# A nanobody against a Spo0E family phosphatase

The target is an aspartyl-phosphate phosphatase of the Spo0E family from Bacillaceae, and the sequence used here may be just one domain of the protein.

Target sequence: MFFRTARFLQQNIEEKRIKLQEAQKQNNDNNHEIVEIRHQLDTDLNELQKLLKKIAGKKTKVNVKPV

Starting nanobody: QVQLQESGGGLVQPGGSLRLSCTASESLSNLIYMGWYRQISGKERELVARIFGRSGITDYSDSVKGRFTITRDNTKNTVYLQMNSLKRGDTAVYYCNAFLYRGLDKKNIWGQGTQVTVSS

The site is a helical stretch of the target running from Arg7 to Gln26. It mixes basic and acidic side chains with glutamines, an asparagine and the hydrophobic Phe8 and Ile18.

All structures and binding outcomes described here come from computation, with no experimental measurement behind them. Each candidate is compared with the working design, the best found up to that point. At first this is the starting nanobody, which has no reliable placement on the target. Residues are numbered sequentially along each chain, without an antibody numbering scheme, and CDR1, CDR2 and CDR3 are the nanobody's binding loops.

## Ser55 to Gly

Changing Ser55 to Gly in CDR2 gives a predicted loss. Glycine removes a hydroxyl and loosens the backbone, but neither version docks convincingly, so no contact explains the result.

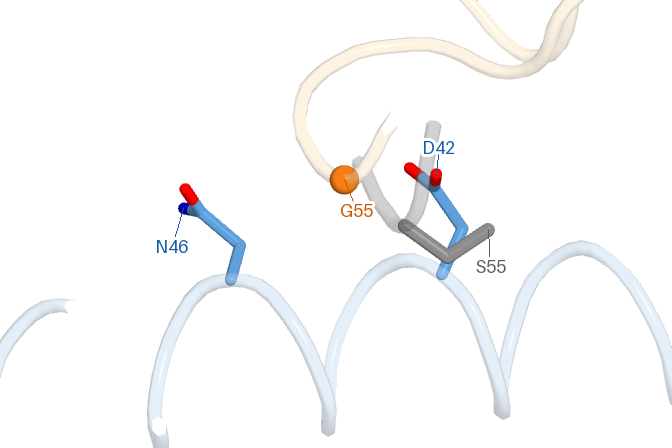
Ser55 to Gly near target Asp42 and Asn46, with the old binder overlaid on the new pose; in the close-ups, old side chains are gray, new ones orange and target residues blue. These views use one predicted model apiece and draw its polar contacts as dashes; the description keeps to bonds found in a majority of the models.

## Ile32 to Leu, Arg50 to Thr and Tyr101 to Phe

With Ile32 to Leu in CDR1, Arg50 to Thr in CDR2 and Tyr101 to Phe in CDR3, the candidate underperforms in silico. It gives up a positive charge and a hydroxyl, and its placement remains too uncertain to show which mutation matters.

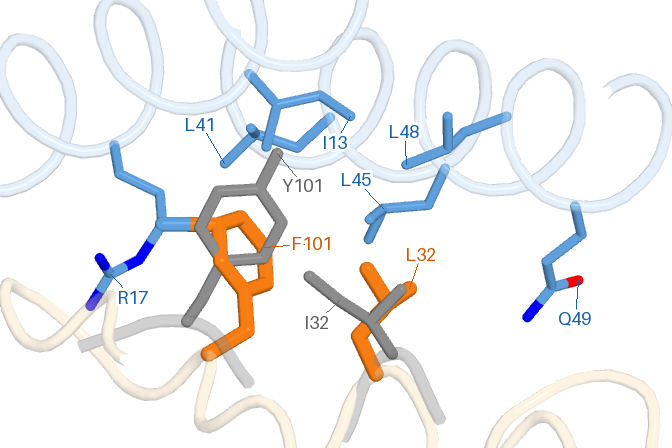
Tyr101 to Phe and Ile32 to Leu near target Ile13, Arg17 and Leu45, with the old binder overlaid on the new pose.

## Asn30 to Phe, Leu31 to Ile and Asp59 to Glu

Combining Asn30 to Phe and Leu31 to Ile in CDR1 with Asp59 to Glu in CDR2 leaves the prediction essentially unchanged. An aromatic ring and two conservative swaps yield no settled pose, and the starting design stays.

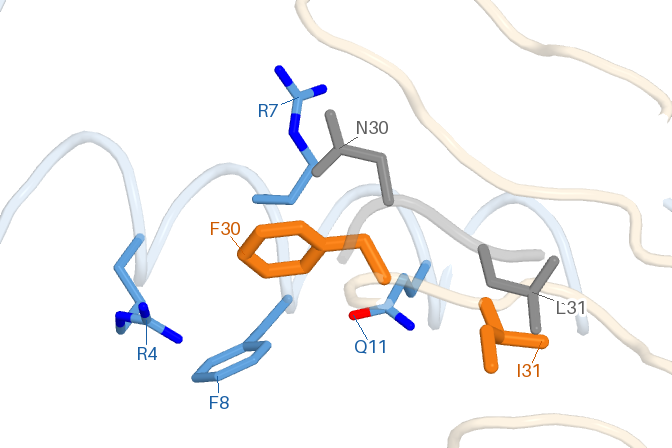
Asn30 to Phe and Leu31 to Ile, with target Arg4, Arg7, Phe8 and Gln11.

## Ser55 to Gly, Phe99 to Gln and Arg102 to Phe

Ser55 to Gly returns alongside Phe99 to Gln and Arg102 to Phe in CDR3, and the result is a predicted loss. The pose is still unresolved. Since Gly55 also loses on its own, the CDR3 mutations cannot be judged separately.

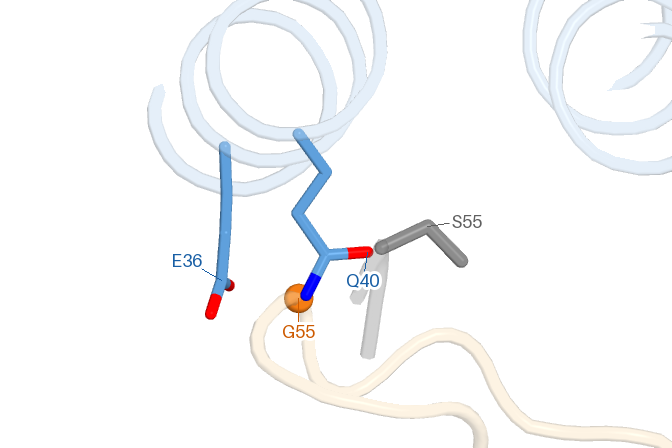
Ser55 to Gly near target Glu36 and Gln40, with the old binder overlaid on the new pose.

## Leu31 to Ile

Alone, Leu31 to Ile in CDR1 makes no appreciable difference in silico. Moving a branch in this hydrophobic side chain leaves the docking as uncertain as before.

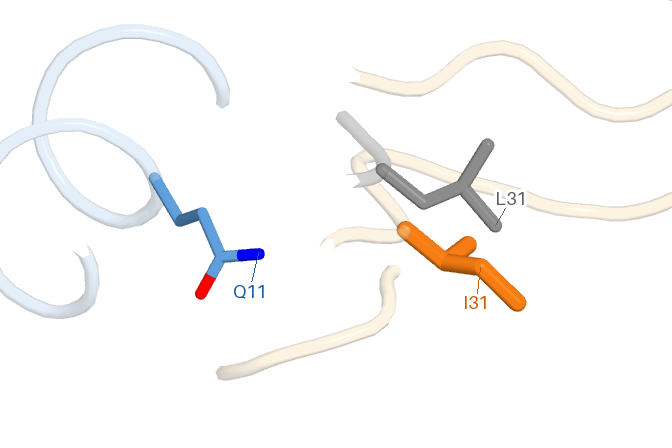
Leu31 to Ile, with target Gln11.

## Asn30 to Asp and Leu104 to Asp

Asn30 to Asp in CDR1 and Leu104 to Asp in CDR3 together bring a predicted gain. A credible pose now emerges, in which the binder's Asp30 forms salt bridges with target Arg4 and Arg7 and lies against Arg7. Asp104 only grazes that arginine.

Carboxylates suit this basic end of the helix. The contacts suggest that Asp30 contributes more, although neither mutation is tested alone. Both enter the working design.

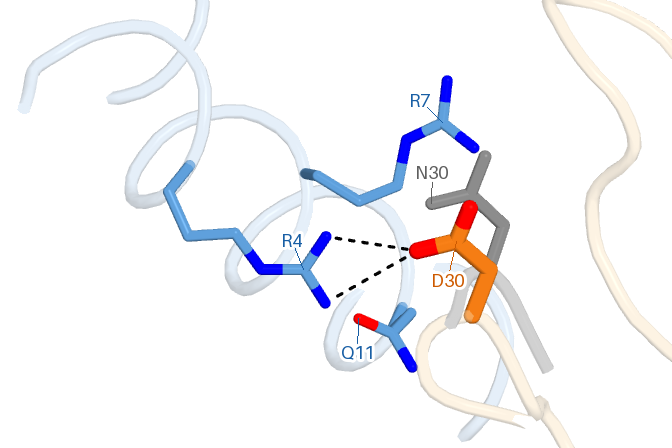
Asn30 to Asp, with target Arg4, Arg7 and Gln11.

## Arg50 to Leu

The CDR2 mutation Arg50 to Leu causes a large predicted loss. Arg50 makes only glancing contact with target Ile18 and Glu22, yet with leucine the complex has no dependable pose. The arginine may offer electrostatic attraction to Glu22 or support the neighbouring loops, so light contact need not mean that a residue is dispensable.

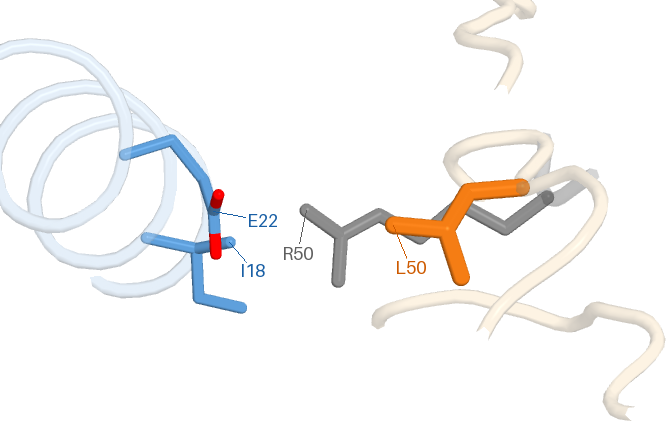
Arg50 to Leu, overlaid on the earlier pose beside target Ile18 and Glu22.

## Asp59 to Lys

With Asp59 changed to Lys in CDR2, the candidate outperforms the working design in silico. The aspartate has no lasting contact with the target, whereas the longer lysine rests against target Glu22. No salt bridge appears, but replacing a negative charge with a positive one near a glutamate plausibly helps. Lys59 is carried forward.

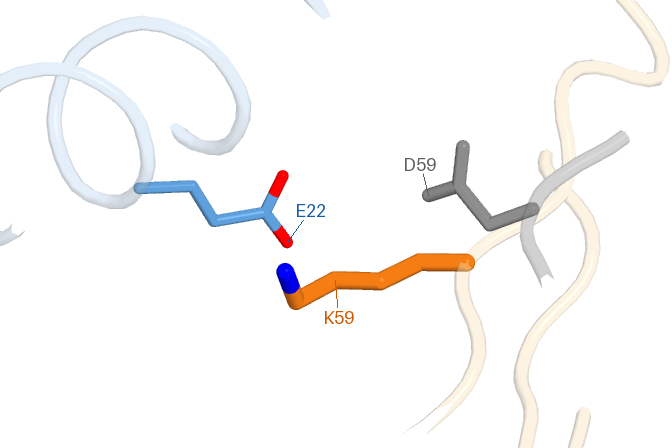
Asp59 to Lys, with target Glu22.

## Lys59 to Tyr, Tyr101 to Ser and Lys106 to Gln

Lys59 to Tyr in CDR2, joined by Tyr101 to Ser and Lys106 to Gln in CDR3, underperforms badly in silico. In the working design, Lys59 meets target Glu22, Tyr101 lies across target Arg7, Gln10 and Glu14, and Lys106 forms a salt bridge with Glu14. The candidate has no reliable pose. Removing a broad ring and two charges that face acidic residues probably costs too much, though their shares are unknown.

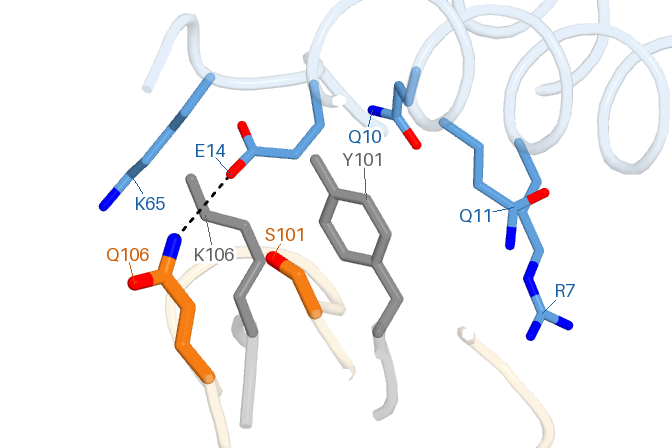
Tyr101 to Ser and Lys106 to Gln, with target Arg7, Gln10, Gln11 and Glu14.

## Ser29 to Met, Gly53 to Tyr and Arg54 to Ser

A large predicted loss follows Ser29 to Met in CDR1 with Gly53 to Tyr and Arg54 to Ser in CDR2. Beforehand, the backbone of Ser29 hydrogen-bonds to target Gln11, and those of Gly53 and Arg54 to target Glu15. Arg54 also leans on target Phe8 and Gln11.

Afterwards the docking is uncertain. Backbone bonds depend on loop shape, which a bulky ring in place of glycine could distort, but the other mutations may contribute too.

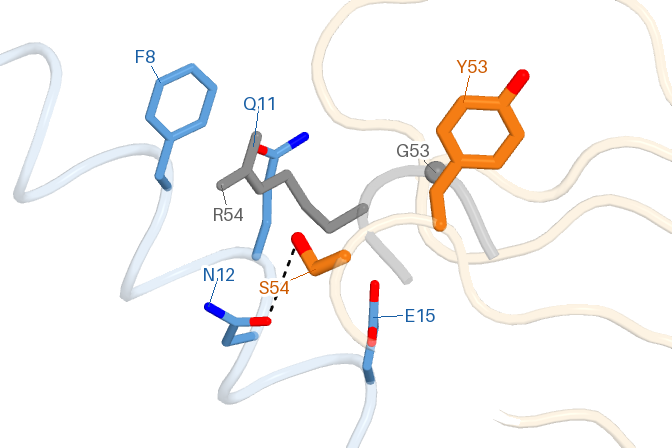
Arg54 to Ser and Gly53 to Tyr, with target Phe8, Gln11, Asn12 and Glu15.

## Ile57 to Glu

Ile57 to Glu in CDR2 leaves the candidate about level with the working design in silico. Isoleucine just brushes target Lys19, while glutamate lies against it and forms a salt bridge. The cost of pulling two charges away from water may cancel the benefit of pairing them. The working design keeps Ile57.

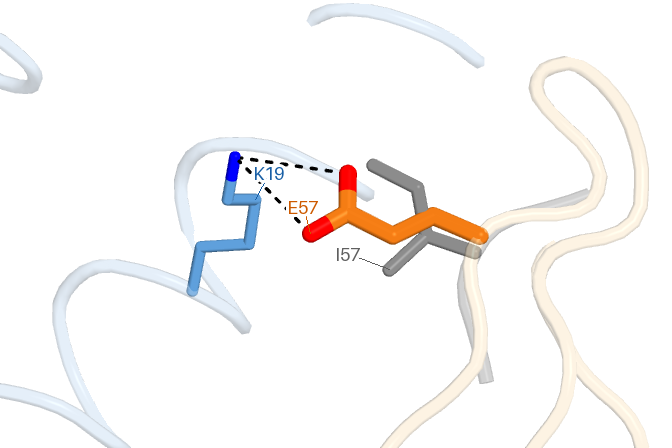
Ile57 to Glu, with target Lys19.

## Asp30 to Asn, Arg54 to Val and Lys59 to Asp

The candidate carrying Asp30 to Asn in CDR1, plus Arg54 to Val and Lys59 to Asp in CDR2, falls far behind in silico. Asn30 still touches target Arg7, but a hydrogen bond replaces the salt bridge. Val54 keeps the backbone bond to target Glu15 and the contact with Gln11, while trading Phe8 for Asn12. Asp59 loses touch with target Glu22.

The pose shifts, and the binder's Tyr101 and Gly103 both let go of Arg7. Two of these mutations reverse changes from earlier gains, which fits a need for complementary charge at both ends of the site.

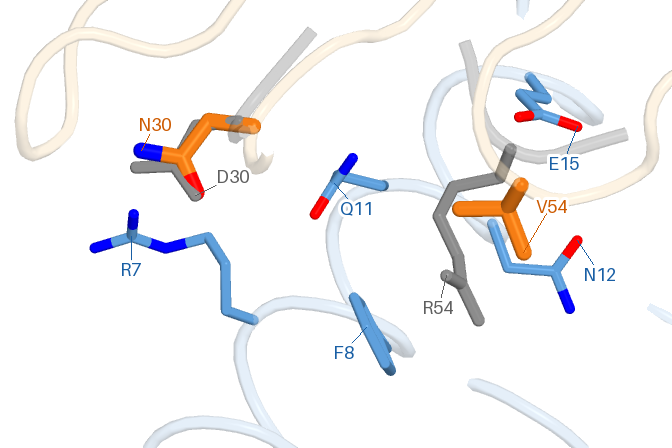
Arg54 to Val and Asp30 to Asn, with target Arg7, Phe8, Gln11, Asn12 and Glu15.

## Phe99 to Arg

Replacing Phe99 with Arg in CDR3 produces a large predicted loss. Neither residue touches the target consistently, yet the binder's Asp30 and Tyr101 both lose their hold on target Arg7. The effect appears indirect: the phenyl ring may brace the loops in a way that a flexible, charged side chain cannot.

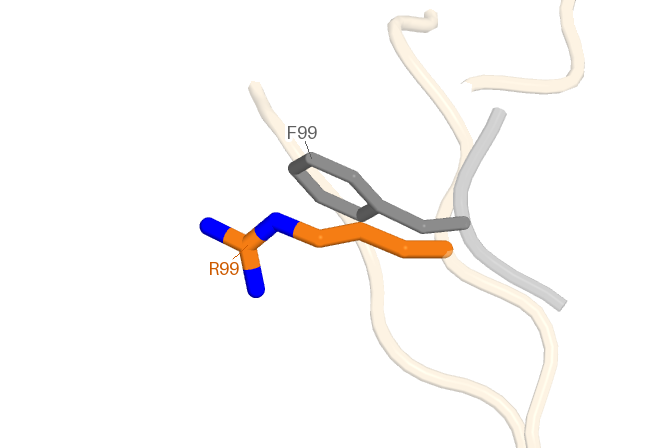
Phe99 to Arg, with no target residue near enough to be drawn.

## Tyr33 to Met, Ile57 to Glu and Thr58 to Ile

Tyr33 to Met in CDR1, with Ile57 to Glu and Thr58 to Ile in CDR2, outperforms the working design in silico. Methionine takes over the tyrosine's contact with target Ile18, Glu57 again pairs with target Lys19, and residue 58 stays clear of the target. Elsewhere, the binder's Phe99 now reaches Ile18, while Ser29 loses its backbone bond to target Gln11.

A slimmer, flexible methionine may let the hydrophobic groups settle together around Ile18. Glu57 alone makes little difference, so the gain seems to need at least one of its companions. All three are carried forward.

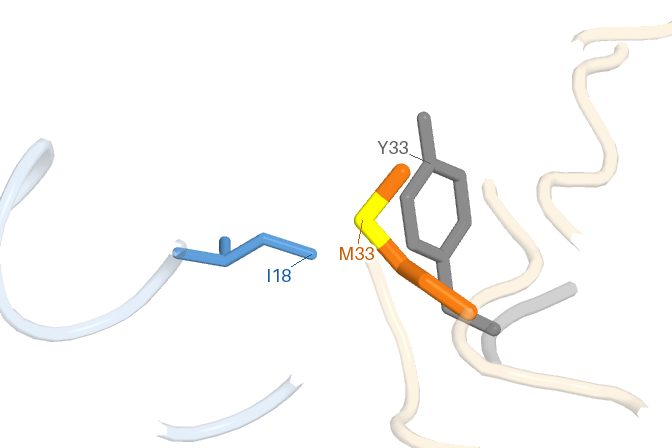
Tyr33 to Met, with target Ile18.

## Asp30 to Gly and Phe52 to Tyr

Pairing Asp30 to Gly in CDR1 with Phe52 to Tyr in CDR2 leads to a steep predicted loss, and the pose becomes unreliable. Glycine cannot make the aspartate's salt bridge with target Arg7. Phe52 sits against target Glu15, Ile18 and Lys19, where an added hydroxyl might be crowded. Either change could be responsible.

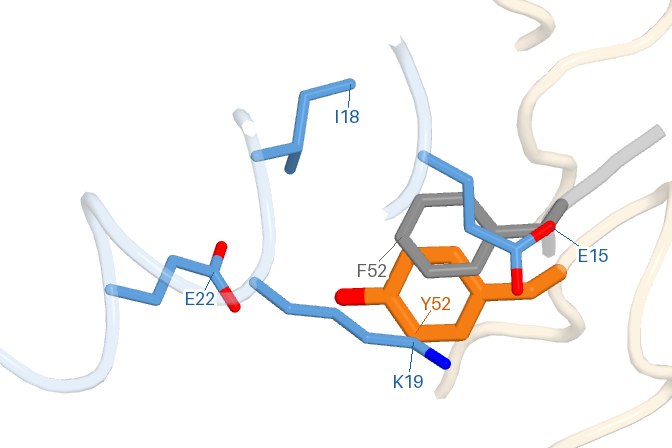
Phe52 to Tyr, with target Glu15, Ile18, Lys19 and Glu22.

## Ser55 to Tyr and Lys106 to Arg

With Ser55 to Tyr in CDR2 and Lys106 to Arg in CDR3, the candidate underperforms by a wide margin in silico. Ser55 hydrogen-bonds to target Glu15 through both backbone and side chain, and Lys106 pairs with target Glu14. No trustworthy pose survives the changes. Arginine preserves the charge, so tyrosine's bulk is a reasonable suspect, but the two are not separated.

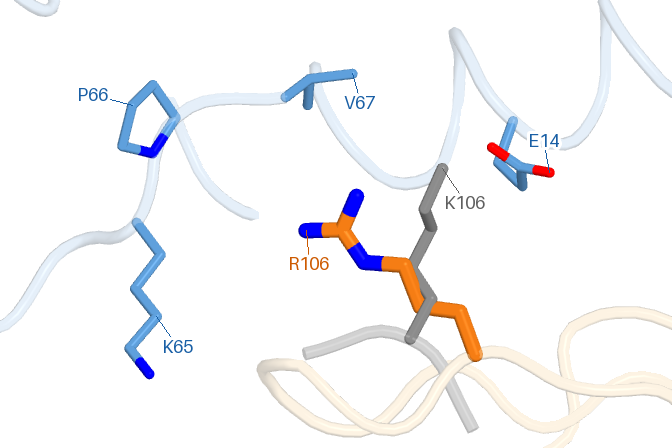
Lys106 to Arg, with target Glu14, Lys65, Pro66 and Val67.

## Tyr101 to His

Tyr101 to His in CDR3 registers a predicted loss. Of the tyrosine's target partners, Arg7, Gln10 and Glu14, the smaller ring keeps only Glu14. The binder's Asp30 also parts from Arg7, Gly53 loses its bond to target Glu15, and Lys106 comes close to the like-charged target Arg17. Contacts gained by Ser29 and Ile32 with target Gln11 do not compensate. Tyrosine's reach probably helps hold the whole interface in register.

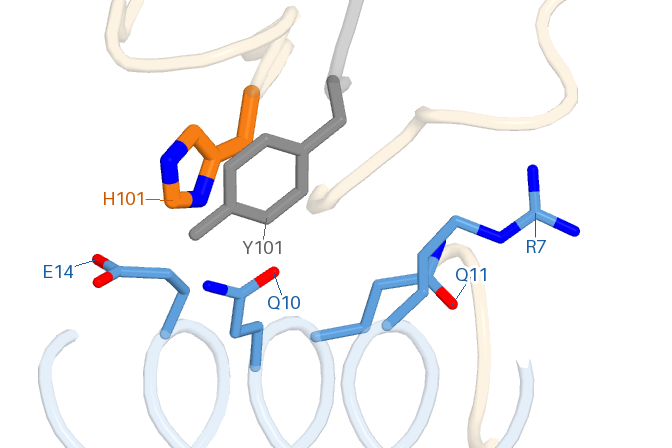
Tyr101 to His, with target Arg7, Gln10, Gln11 and Glu14.

## The resulting design

The best design overall carries Asn30 to Asp, Tyr33 to Met, Ile57 to Glu, Thr58 to Ile, Asp59 to Lys and Leu104 to Asp. It far outperforms the starting nanobody in silico, though its modelled interface is only moderately certain.

Final nanobody: QVQLQESGGGLVQPGGSLRLSCTASESLSDLIMMGWYRQISGKERELVARIFGRSGEIKYSDSVKGRFTITRDNTKNTVYLQMNSLKRGDTAVYYCNAFLYRGDDKKNIWGQGTQVTVSS

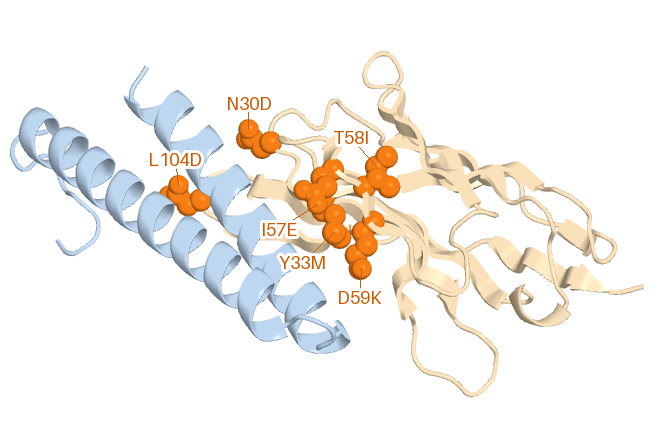
The whole final complex, with the target pale blue, the binder pale orange and side chains that differ from the start as orange spheres.

## What this target wants from a binder

The predictions favor charges matched along the helix. At one end, target Arg7 is held by the binder's acidic Asp30, the broad ring of Tyr101 and the backbone of Gly103. In the middle, Lys106 pairs with target Glu14. At the other end, target Glu22 meets two basic residues, Lys59 and Arg50, the latter forming a salt bridge in the final model. Glu57 complements target Lys19, though it brings no predicted gain alone.

Among these charges, the models favor hydrophobic Met33, Phe52 and Phe99 around target Ile18. They also retain a CDR2 turn whose backbone hydrogen-bonds to target Glu15, with small residues at 53 and 55 and Arg54 reaching target Phe8.

The clearest things to avoid, each tested alone, are leucine in place of Arg50, arginine in place of Phe99 and histidine in place of Tyr101. Removing the acid at 30 and adding bulk at 53 or 55 also accompany large predicted losses, though only in combination with other mutations.